The surface that the nanobody covers belongs to an ArsR family transcriptional regulator from Mesorhizobium. It comprises a helix bearing both charged and hydrophobic side chains, the loop that follows it, and neighbouring strands.

Target sequence: MVDDLDRRILTALQKNNRLSFAELAELVGSSAASCMRRVNKLRLDGVIVADISLVDPKALGKSLTVVVTVELDRERLDLVDDFKRAMRAAKEITQCYMVTGDADFVLIVAVEDVEAFDVFVKTKLYTNPNIRKFKSMIALDRVKFEPRVTV

Starting nanobody: QVQLQESGGGLVQAGGSLRLSCAASGTTLSSYDMGWYRQAPGKEREFVATIDVRGTTNYADSVKGRFTISRDNAKNTVYLQMNSLKPEDTAVYYCAVFPTLDSDFFDYEIYWGQGTQVTVSS

Predicted structure:
Amino acid sequence: MVDDLDRRILTALQKNNRLSFAELAELVGSSAASCMRRVNKLRLDGVIVADISLVDPKALGKSLTVVVTVELDRERLDLVDDFKRAMRAAKEITQCYMVTGDADFVLIVAVEDVEAFDVFVKTKLYTNPNIRKFKSMIALDRVKFEPRVTV
Amino acid sequence: QVQLQESGGGLVQAGGSLRLSCAASGTTLSSYDMGWYRQAPGKEREFVATIDVRGTTNYADSVKGRFTISRDNAKNTVYLQMNSLKPEDTAVYYCAVFPTLDSDFFDYEIYWGQGTQVTVSS
């Protein structure tokens, strides 16, 4: 059960997770004790799933983002869970969605350059026997990247 | 379109050897990466080996040291030399063709052959 104060807390924390409870309380119009209890409950209930830092991929030499669509062999849908496990294990993949439409999956791949992407293809896609077709699209500009949910 | 035909399968006794061939029509294989895959009865299809346009190879652990993938660009053919065969190698073997970054970076359609049966008796 998420009430209006919880919603304000979540909005603030999605913008800055380094706020003290005193700072959070000032922003949302409550007390530090109330914010602490509510944040702890939101974490316990799984509403706040993780606390992480967002890192600029370019600062780590990961200058290339590639969007990959994958079509699987639809006569072998029994192999979908094996495909999901392989995709979860690949460190180059930052996001993976099972989708509707002509493709079955969309991958977001972060690597340093085109040569590294070629290595990813050969080691992670060629070795998966259930793939019938894939397409790659190099991201030219990251126009918006906000891992936030409007509350 | 690209069509692939495997050949060279058959019945062989354990410890024996076979060489599989994959010939293509509708394309020149020298511009593509190639692979071999297999599917045993009642099992999932599995990766066996790949070879890229530069000749770099990759093998499944279960076949390393026994199988060798190679290509002959003059004959537009890729091969799988299978030595020291075991009953566990019994499967339908498929070749596959992958677009490379040099040929079609943005539209990777994988082309599969029809398969050739390999049976290894004990």
């Amino acid at each position: 059960m998420v009430d209006d104060l919880d919603r304000r807390i979540l909005t603030a924390l999605q913008k800055n997770n380094r706020l003290s409870f005193a700072e959070l309380a000032e922003l949302v119009g409550s007390s530090a004790a109330s914010c602490m209890r509510r944040v702890n409950k939101l974490r316990l209930d799984g509403v706040i799933v993780a606390d992480i830092s967002l890192v600029d991929p370019k600062a780590l030499g990961k200058s290339l983002t590639v969007v990959v669509t994958v079509e699987l062999d639809r006569e072998r849908l029994d192999l979908v869970d094996d495909f999901k496990r392989a995709m979860r294990a690949a460190k180059e993949i930052t996001q993976c969605y099972m989708v509707t439409g002509d493709a079955d999956f969309v991958l977001i791949v972060a690597v340093e350059d085109v040569e590294a992407f070629d290595v990813f293809v050969k080691t992670k896609l060629y070795t998966n026997p259930n793939i019938r077709k894939f397409k790659s699209m190099i991201a030219l500009d990251r126009v918006k990247f906000e891992p936030r949910v409007t509350v | 379109q690209v069509q692939l035909q495997e050949s060279g399968g058959g019945l062989v006794q354990a410890g024996g050897s076979l060489r599989l061939s994959c010939a293509a029509s509708g394309t020149t294989l020298s511009s593509y990466d190639m692979g071999w895959y297999r599917q045993a009865p009642g099992k999932e299809r599995e990766f066996v080996a790949t070879i890229d346009v530069r000749g770099t190879t990759n093998y499944a652990d279960s076949v390393k040291g026994r199988f060798t993938i190679s290509r002959d660009n003059a004959k537009n053919t890729v091969y799988l030399q299978m030595n020291s065969l075991k009953p566990e190698d019994t499967a339908v073997y498929y070749c596959a063709v992958f677009p490379t970054l040099d040929s079609d970076f943005f539209d990777y359609e994988i082309y599969w052959g029809q398969g050739t049966q390999v049976t290894v008796s004990s």

All structures and binding effects described here come from computer modelling of the interface, not from measurement. Residues are numbered sequentially along each chain rather than by an antibody scheme. Every swap is in the binder, and each trial is compared with the best design so far, initially the starting nanobody, which the model cannot place on the target with confidence.

## Trial 1: three CDR3 positions

F98E+L101N+D107E is predicted to diminish binding. Two hydrophobic side chains become polar and an acid is lengthened, but without a reliable placement before or after, contacts cannot explain the decline.

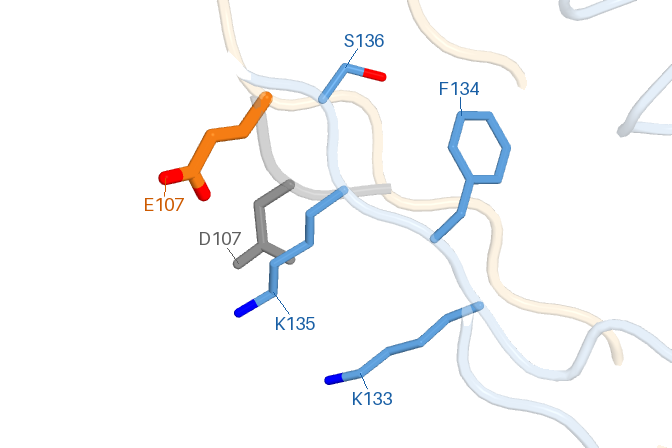
D107E near target Lys133 to Ser136, with the old side chain gray, the new one orange and target residues blue. Here and below, any dashes link polar atoms that lie close in one sampled model; the text goes by what most predictions agree on, which may be fewer bonds.

## Trial 2: glycine and methionine

The pair N58G+F105M is predicted to be deleterious. CDR2 loses an amide and CDR3 an aromatic ring, while the binding mode remains uncertain.

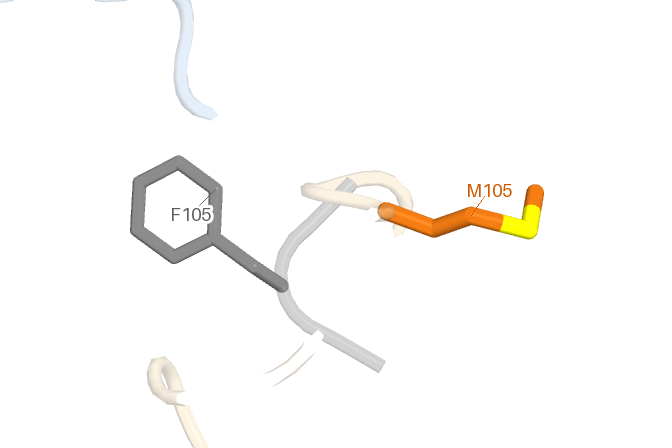
F105M, with the old binder laid onto the new pose and no target residue close enough to draw.

## Trial 3: positions 52, 98 and 105

With D52E+F98R+F105H, predicted binding falls. A CDR2 acid grows longer and two CDR3 phenylalanines become more polar, though no dependable structure shows which change matters.

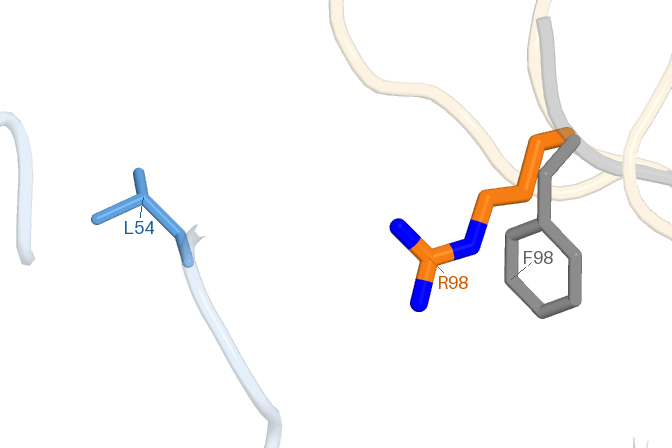
F98R near target Leu54, with the old binder laid onto the new pose.

## Trial 4: positions 54, 108 and 110

R54K+Y108N+I110P is predicted to weaken binding. It keeps a positive charge in CDR2, while CDR3 loses an aromatic ring and gains a proline. The interface is still too uncertain to interpret.

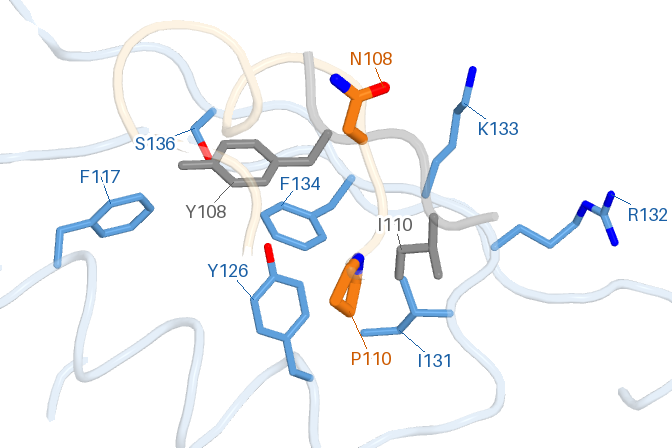
Y108N and I110P among target Phe117, Tyr126, Ile131 to Phe134 and Ser136.

## Trial 5: a swap in each CDR

For D33Q+R54H+Y108L, the prediction is deleterious. Two charged residues and a tyrosine are replaced without yielding a credible complex, so the starting nanobody remains the best design so far.

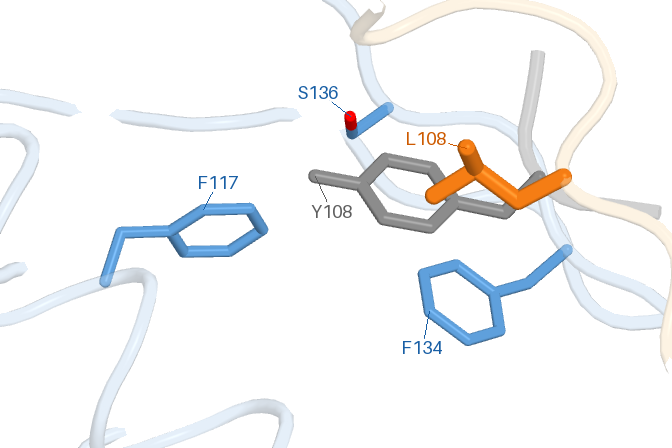
Y108L near target Phe117, Phe134 and Ser136.

## Trial 6: a longer amide

N58Q is predicted to boost binding and is carried forward. The model now places the binder confidently, with Gln58 of CDR2 resting against Val119 of the target helix. Glutamine's extra methylene plausibly helps it reach this small hydrophobic side chain.

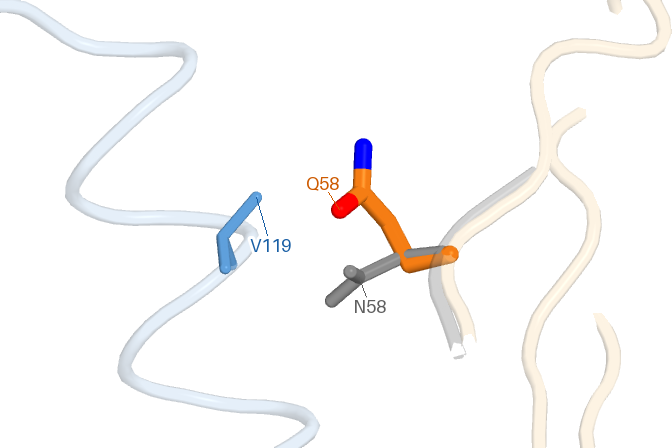
N58Q beside target Val119, with the old binder laid onto the new pose.

## Trial 7: larger side chains

T50M+F98Y+S103L is predicted to be deleterious, and the placement becomes uncertain again. Beforehand, binder Thr50 and Phe98 both lie against target Lys122, Phe98 also meets target Tyr126, and binder Ser103 has no lasting contact. Added bulk may crowd the lysine, but no swap can be singled out.

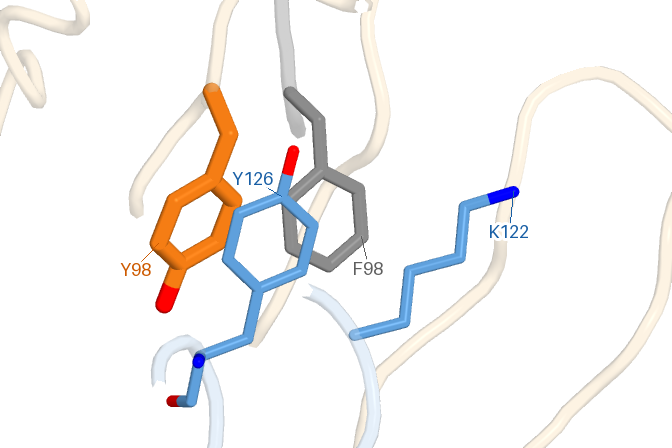
F98Y with target Lys122 and Tyr126.

## Trial 8: tryptophan and methionine

D33W+L101M is predicted to diminish binding sharply, leaving no trustworthy pose. Asp33 in CDR1 forms a salt bridge with target Lys122, despite lying near the like-charged target Asp118, and tryptophan cannot supply that pairing. Leu101 in CDR3 sits against target Val114, Phe117 and Asp118. Either replacement could be responsible.

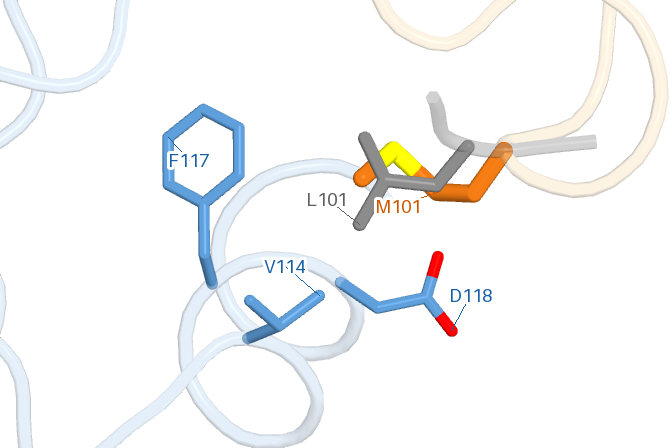
L101M near target Val114, Phe117 and Asp118.

## Trial 9: alanine in CDR3

On its own, F98A is predicted to be strongly deleterious. The ring that touches target Lys122 and Tyr126 shrinks to a methyl group, and confidence in the placement disappears. The interface appears to need substantial hydrophobic bulk here.

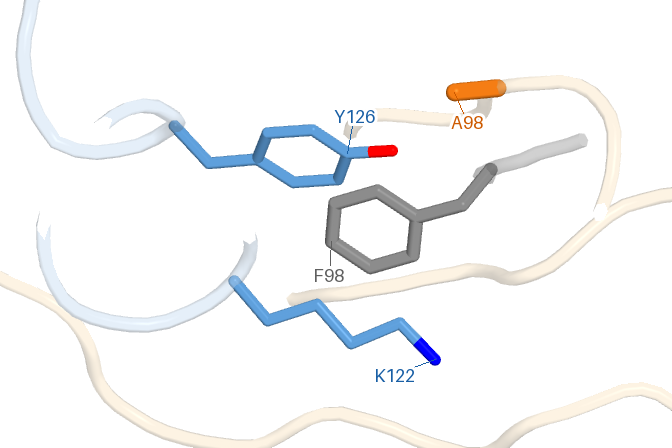
F98A beside target Lys122 and Tyr126.

## Trial 10: positions 52, 58 and 106

D52E+Q58L+F106Y is predicted to be beneficial, and all three swaps are kept. Leu58 retains the contact with target Val119, now a better chemical match. Binder Asp52 only grazes target Lys122, whereas Glu52 lies near target Asp118, a possible repulsion. Tyr106, like the phenylalanine it replaces, just brushes target Phe134 to Ser136.

Elsewhere in CDR3, Asp107 gains a salt bridge to target Lys133, Glu109 meets the same lysine, and Ile110 reaches target Ile131. The gain may therefore partly reflect a better-seated loop.

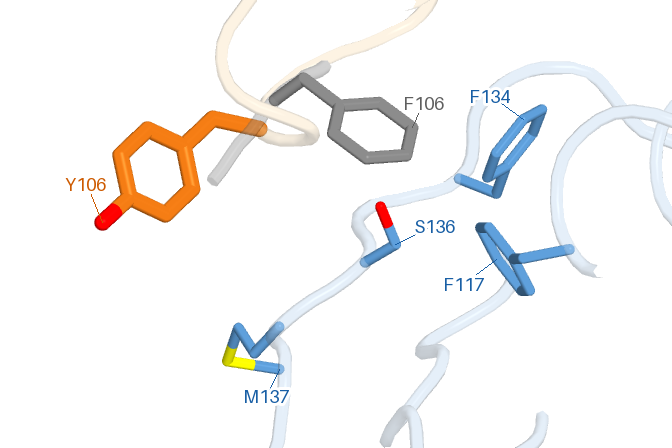
F106Y near target Phe117, Phe134, Ser136 and Met137.

## Trial 11: arginine, serine and histidine

Predicted binding rises with T56R+T100S+Y108H, which becomes the best design so far. Where CDR2's Thr56 has no steady partner, Arg56 forms a salt bridge with target Glu115. His108 preserves the tyrosine's packing and main-chain hydrogen bond with target Phe134, adding contact with target Lys135 and a hydrogen bond to target Ser136. Position 100 makes no stable contact either way.

Binder Glu52 now pairs with target Lys122, binder Phe105 reaches target Val66, and binder Tyr106 gains packing against target Lys135 as Asp107 loses it. The new polar pairings are a likely source of the benefit, although none is tested alone.

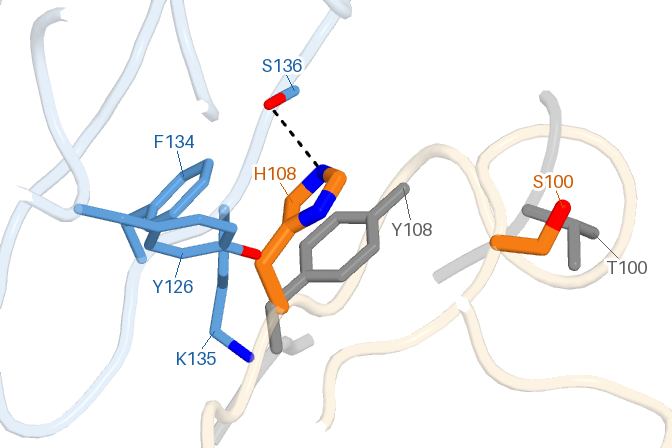
Y108H and T100S with target Tyr126, Phe134, Lys135 and Ser136.

## Trial 12: a leucine isomer

L101I is predicted to be neutral and is not adopted. Isoleucine keeps the leucine's contact with target Asp118 and adds target Val114, suggesting that this site tolerates either branching pattern.

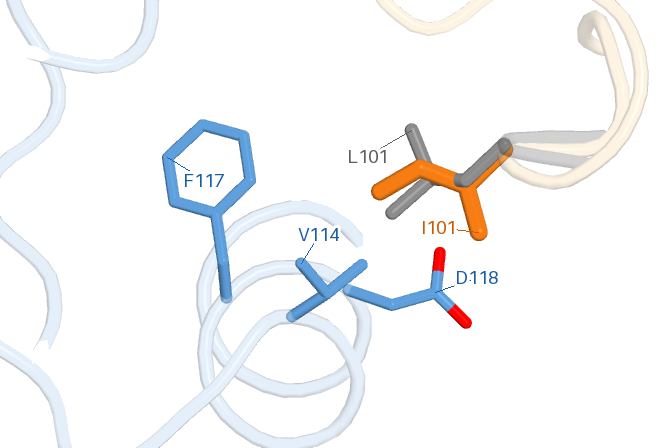
L101I with target Val114, Phe117 and Asp118.

## Trial 13: smaller side chains

The model predicts diminished binding for M34A+L101V+Y106Q. Gln106 retains the main-chain hydrogen bond to target Ser136 but loses the tyrosine's packing against target Lys135 and Met137, and binder Phe105 stops packing against Ser136. Val101 still touches target Asp118, while position 34 in CDR1 has no regular target contact. Losing the ring is a plausible cause, though Ala34 might also disturb the binder's core.

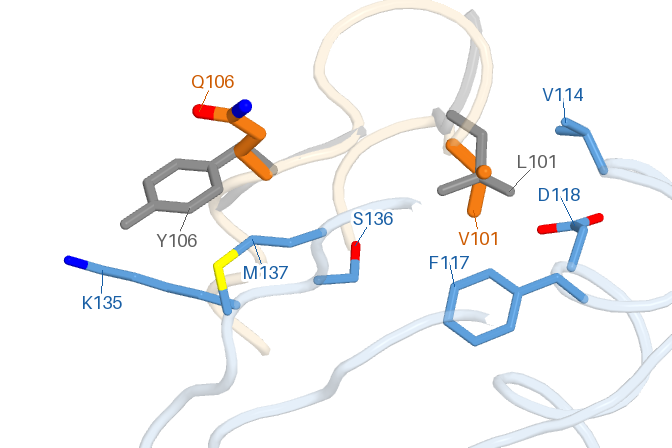
Y106Q and L101V near target Val114, Phe117, Asp118 and Lys135 to Met137.

## Trial 14: either side of position 106

F105N+D107I is predicted to be deleterious. Binder Phe105 nestles among target Val66, Phe117, Ser136 and Ile138, a mostly hydrophobic patch where asparagine finds no steady hold. Ile107 touches target Lys135 but cannot maintain the salt bridge Asp107 now makes there, and binder Tyr106 loses target Met137. Both swaps remove complementary chemistry, so both may contribute.

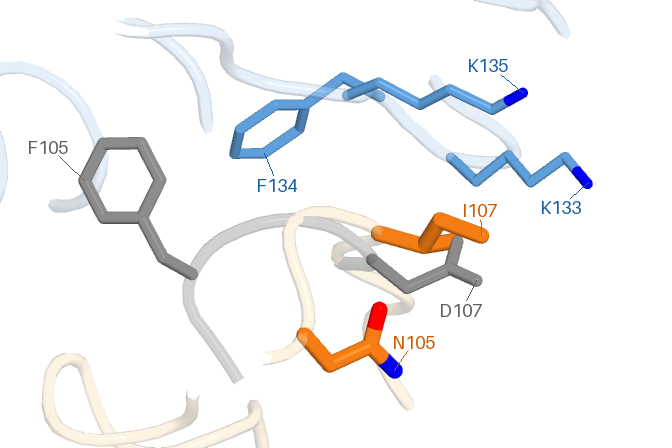
F105N and D107I near target Lys133 to Lys135, with the old binder laid onto the new pose.

## Trial 15: serine and proline

D102S+I110P is predicted to boost binding and is retained. Pro110 lies against target Tyr126 as isoleucine does, and neither residue at position 102 engages the target consistently, so contacts do not explain the gain. Proline may stiffen CDR3, or removing a charge may help. I110P also appears in the unfavorable fourth trial, with different companions and background.

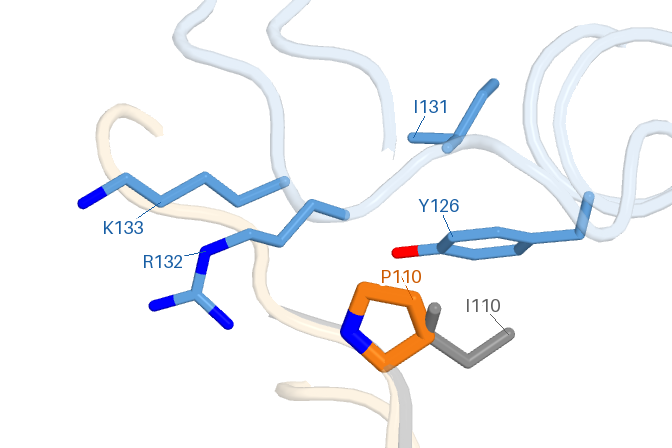
I110P near target Tyr126 and Ile131 to Lys133.

## Trial 16: leucine in CDR3

A large drop in binding is predicted for F98L, which is discarded. Leucine still touches target Lys122 and Tyr126, while binder Phe105 loses target Val66 and binder Asp107 gains packing against target Lys135. These small shifts hardly account for the drop. Taken with F98A, the result suggests that phenylalanine's size and flat shape matter beyond hydrophobicity alone.

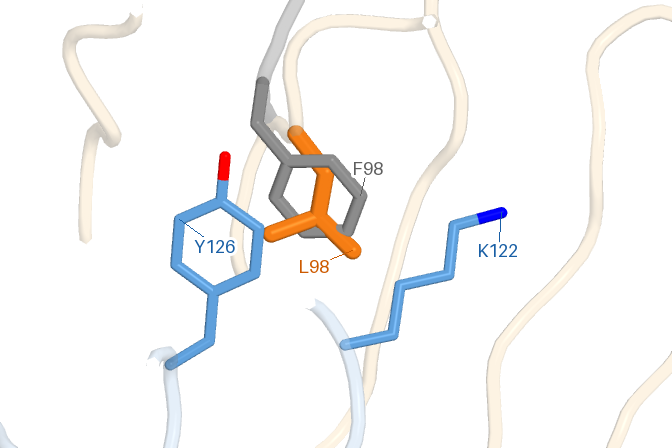
F98L with target Lys122 and Tyr126.

## What the target asks of a binder

The overall best design comes from trial 15 and carries D52E+T56R+N58L+T100S+D102S+F106Y+Y108H+I110P. It has a confidently modelled interface and is predicted to bind far better than the starting nanobody.

Final nanobody: QVQLQESGGGLVQAGGSLRLSCAASGTTLSSYDMGWYRQAPGKEREFVATIEVRGRTLYADSVKGRFTISRDNAKNTVYLQMNSLKPEDTAVYYCAVFPSLSSDFYDHEPYWGQGTQVTVSS

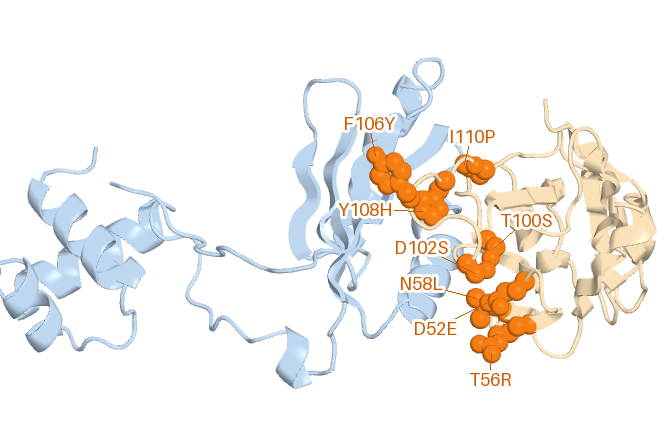
The final complex, with the target pale blue, the binder pale orange and side chains that differ from the start as orange spheres.

Along the target helix, the predictions favor complementary charges beside hydrophobic contacts: binder acids at 33 and 52 for target Lys122, arginine at 56 for Glu115, leucine at 58 for Val119, and leucine or isoleucine at 101 near Asp118. The clearest preference is for binder Phe98 against target Lys122 and Tyr126. Binder Pro110 and the untested framework residues Tyr37 and Trp112 also surround that tyrosine.

Along the target strand, the favored CDR3 forms main-chain hydrogen bonds from positions 106 and 108. It offers Phe105 to the hydrophobic patch, Tyr106 to target Lys135 and Met137, an acid at 107 to Lys135, and His108 to Phe134 and Ser136. Most of these preferences rest on combined swaps and are correspondingly tentative.

The predictions argue most firmly against shrinking Phe98 and, less directly, against replacing the rings at 105 and 106 with polar amides or the acids at 33 and 107 with hydrophobic residues.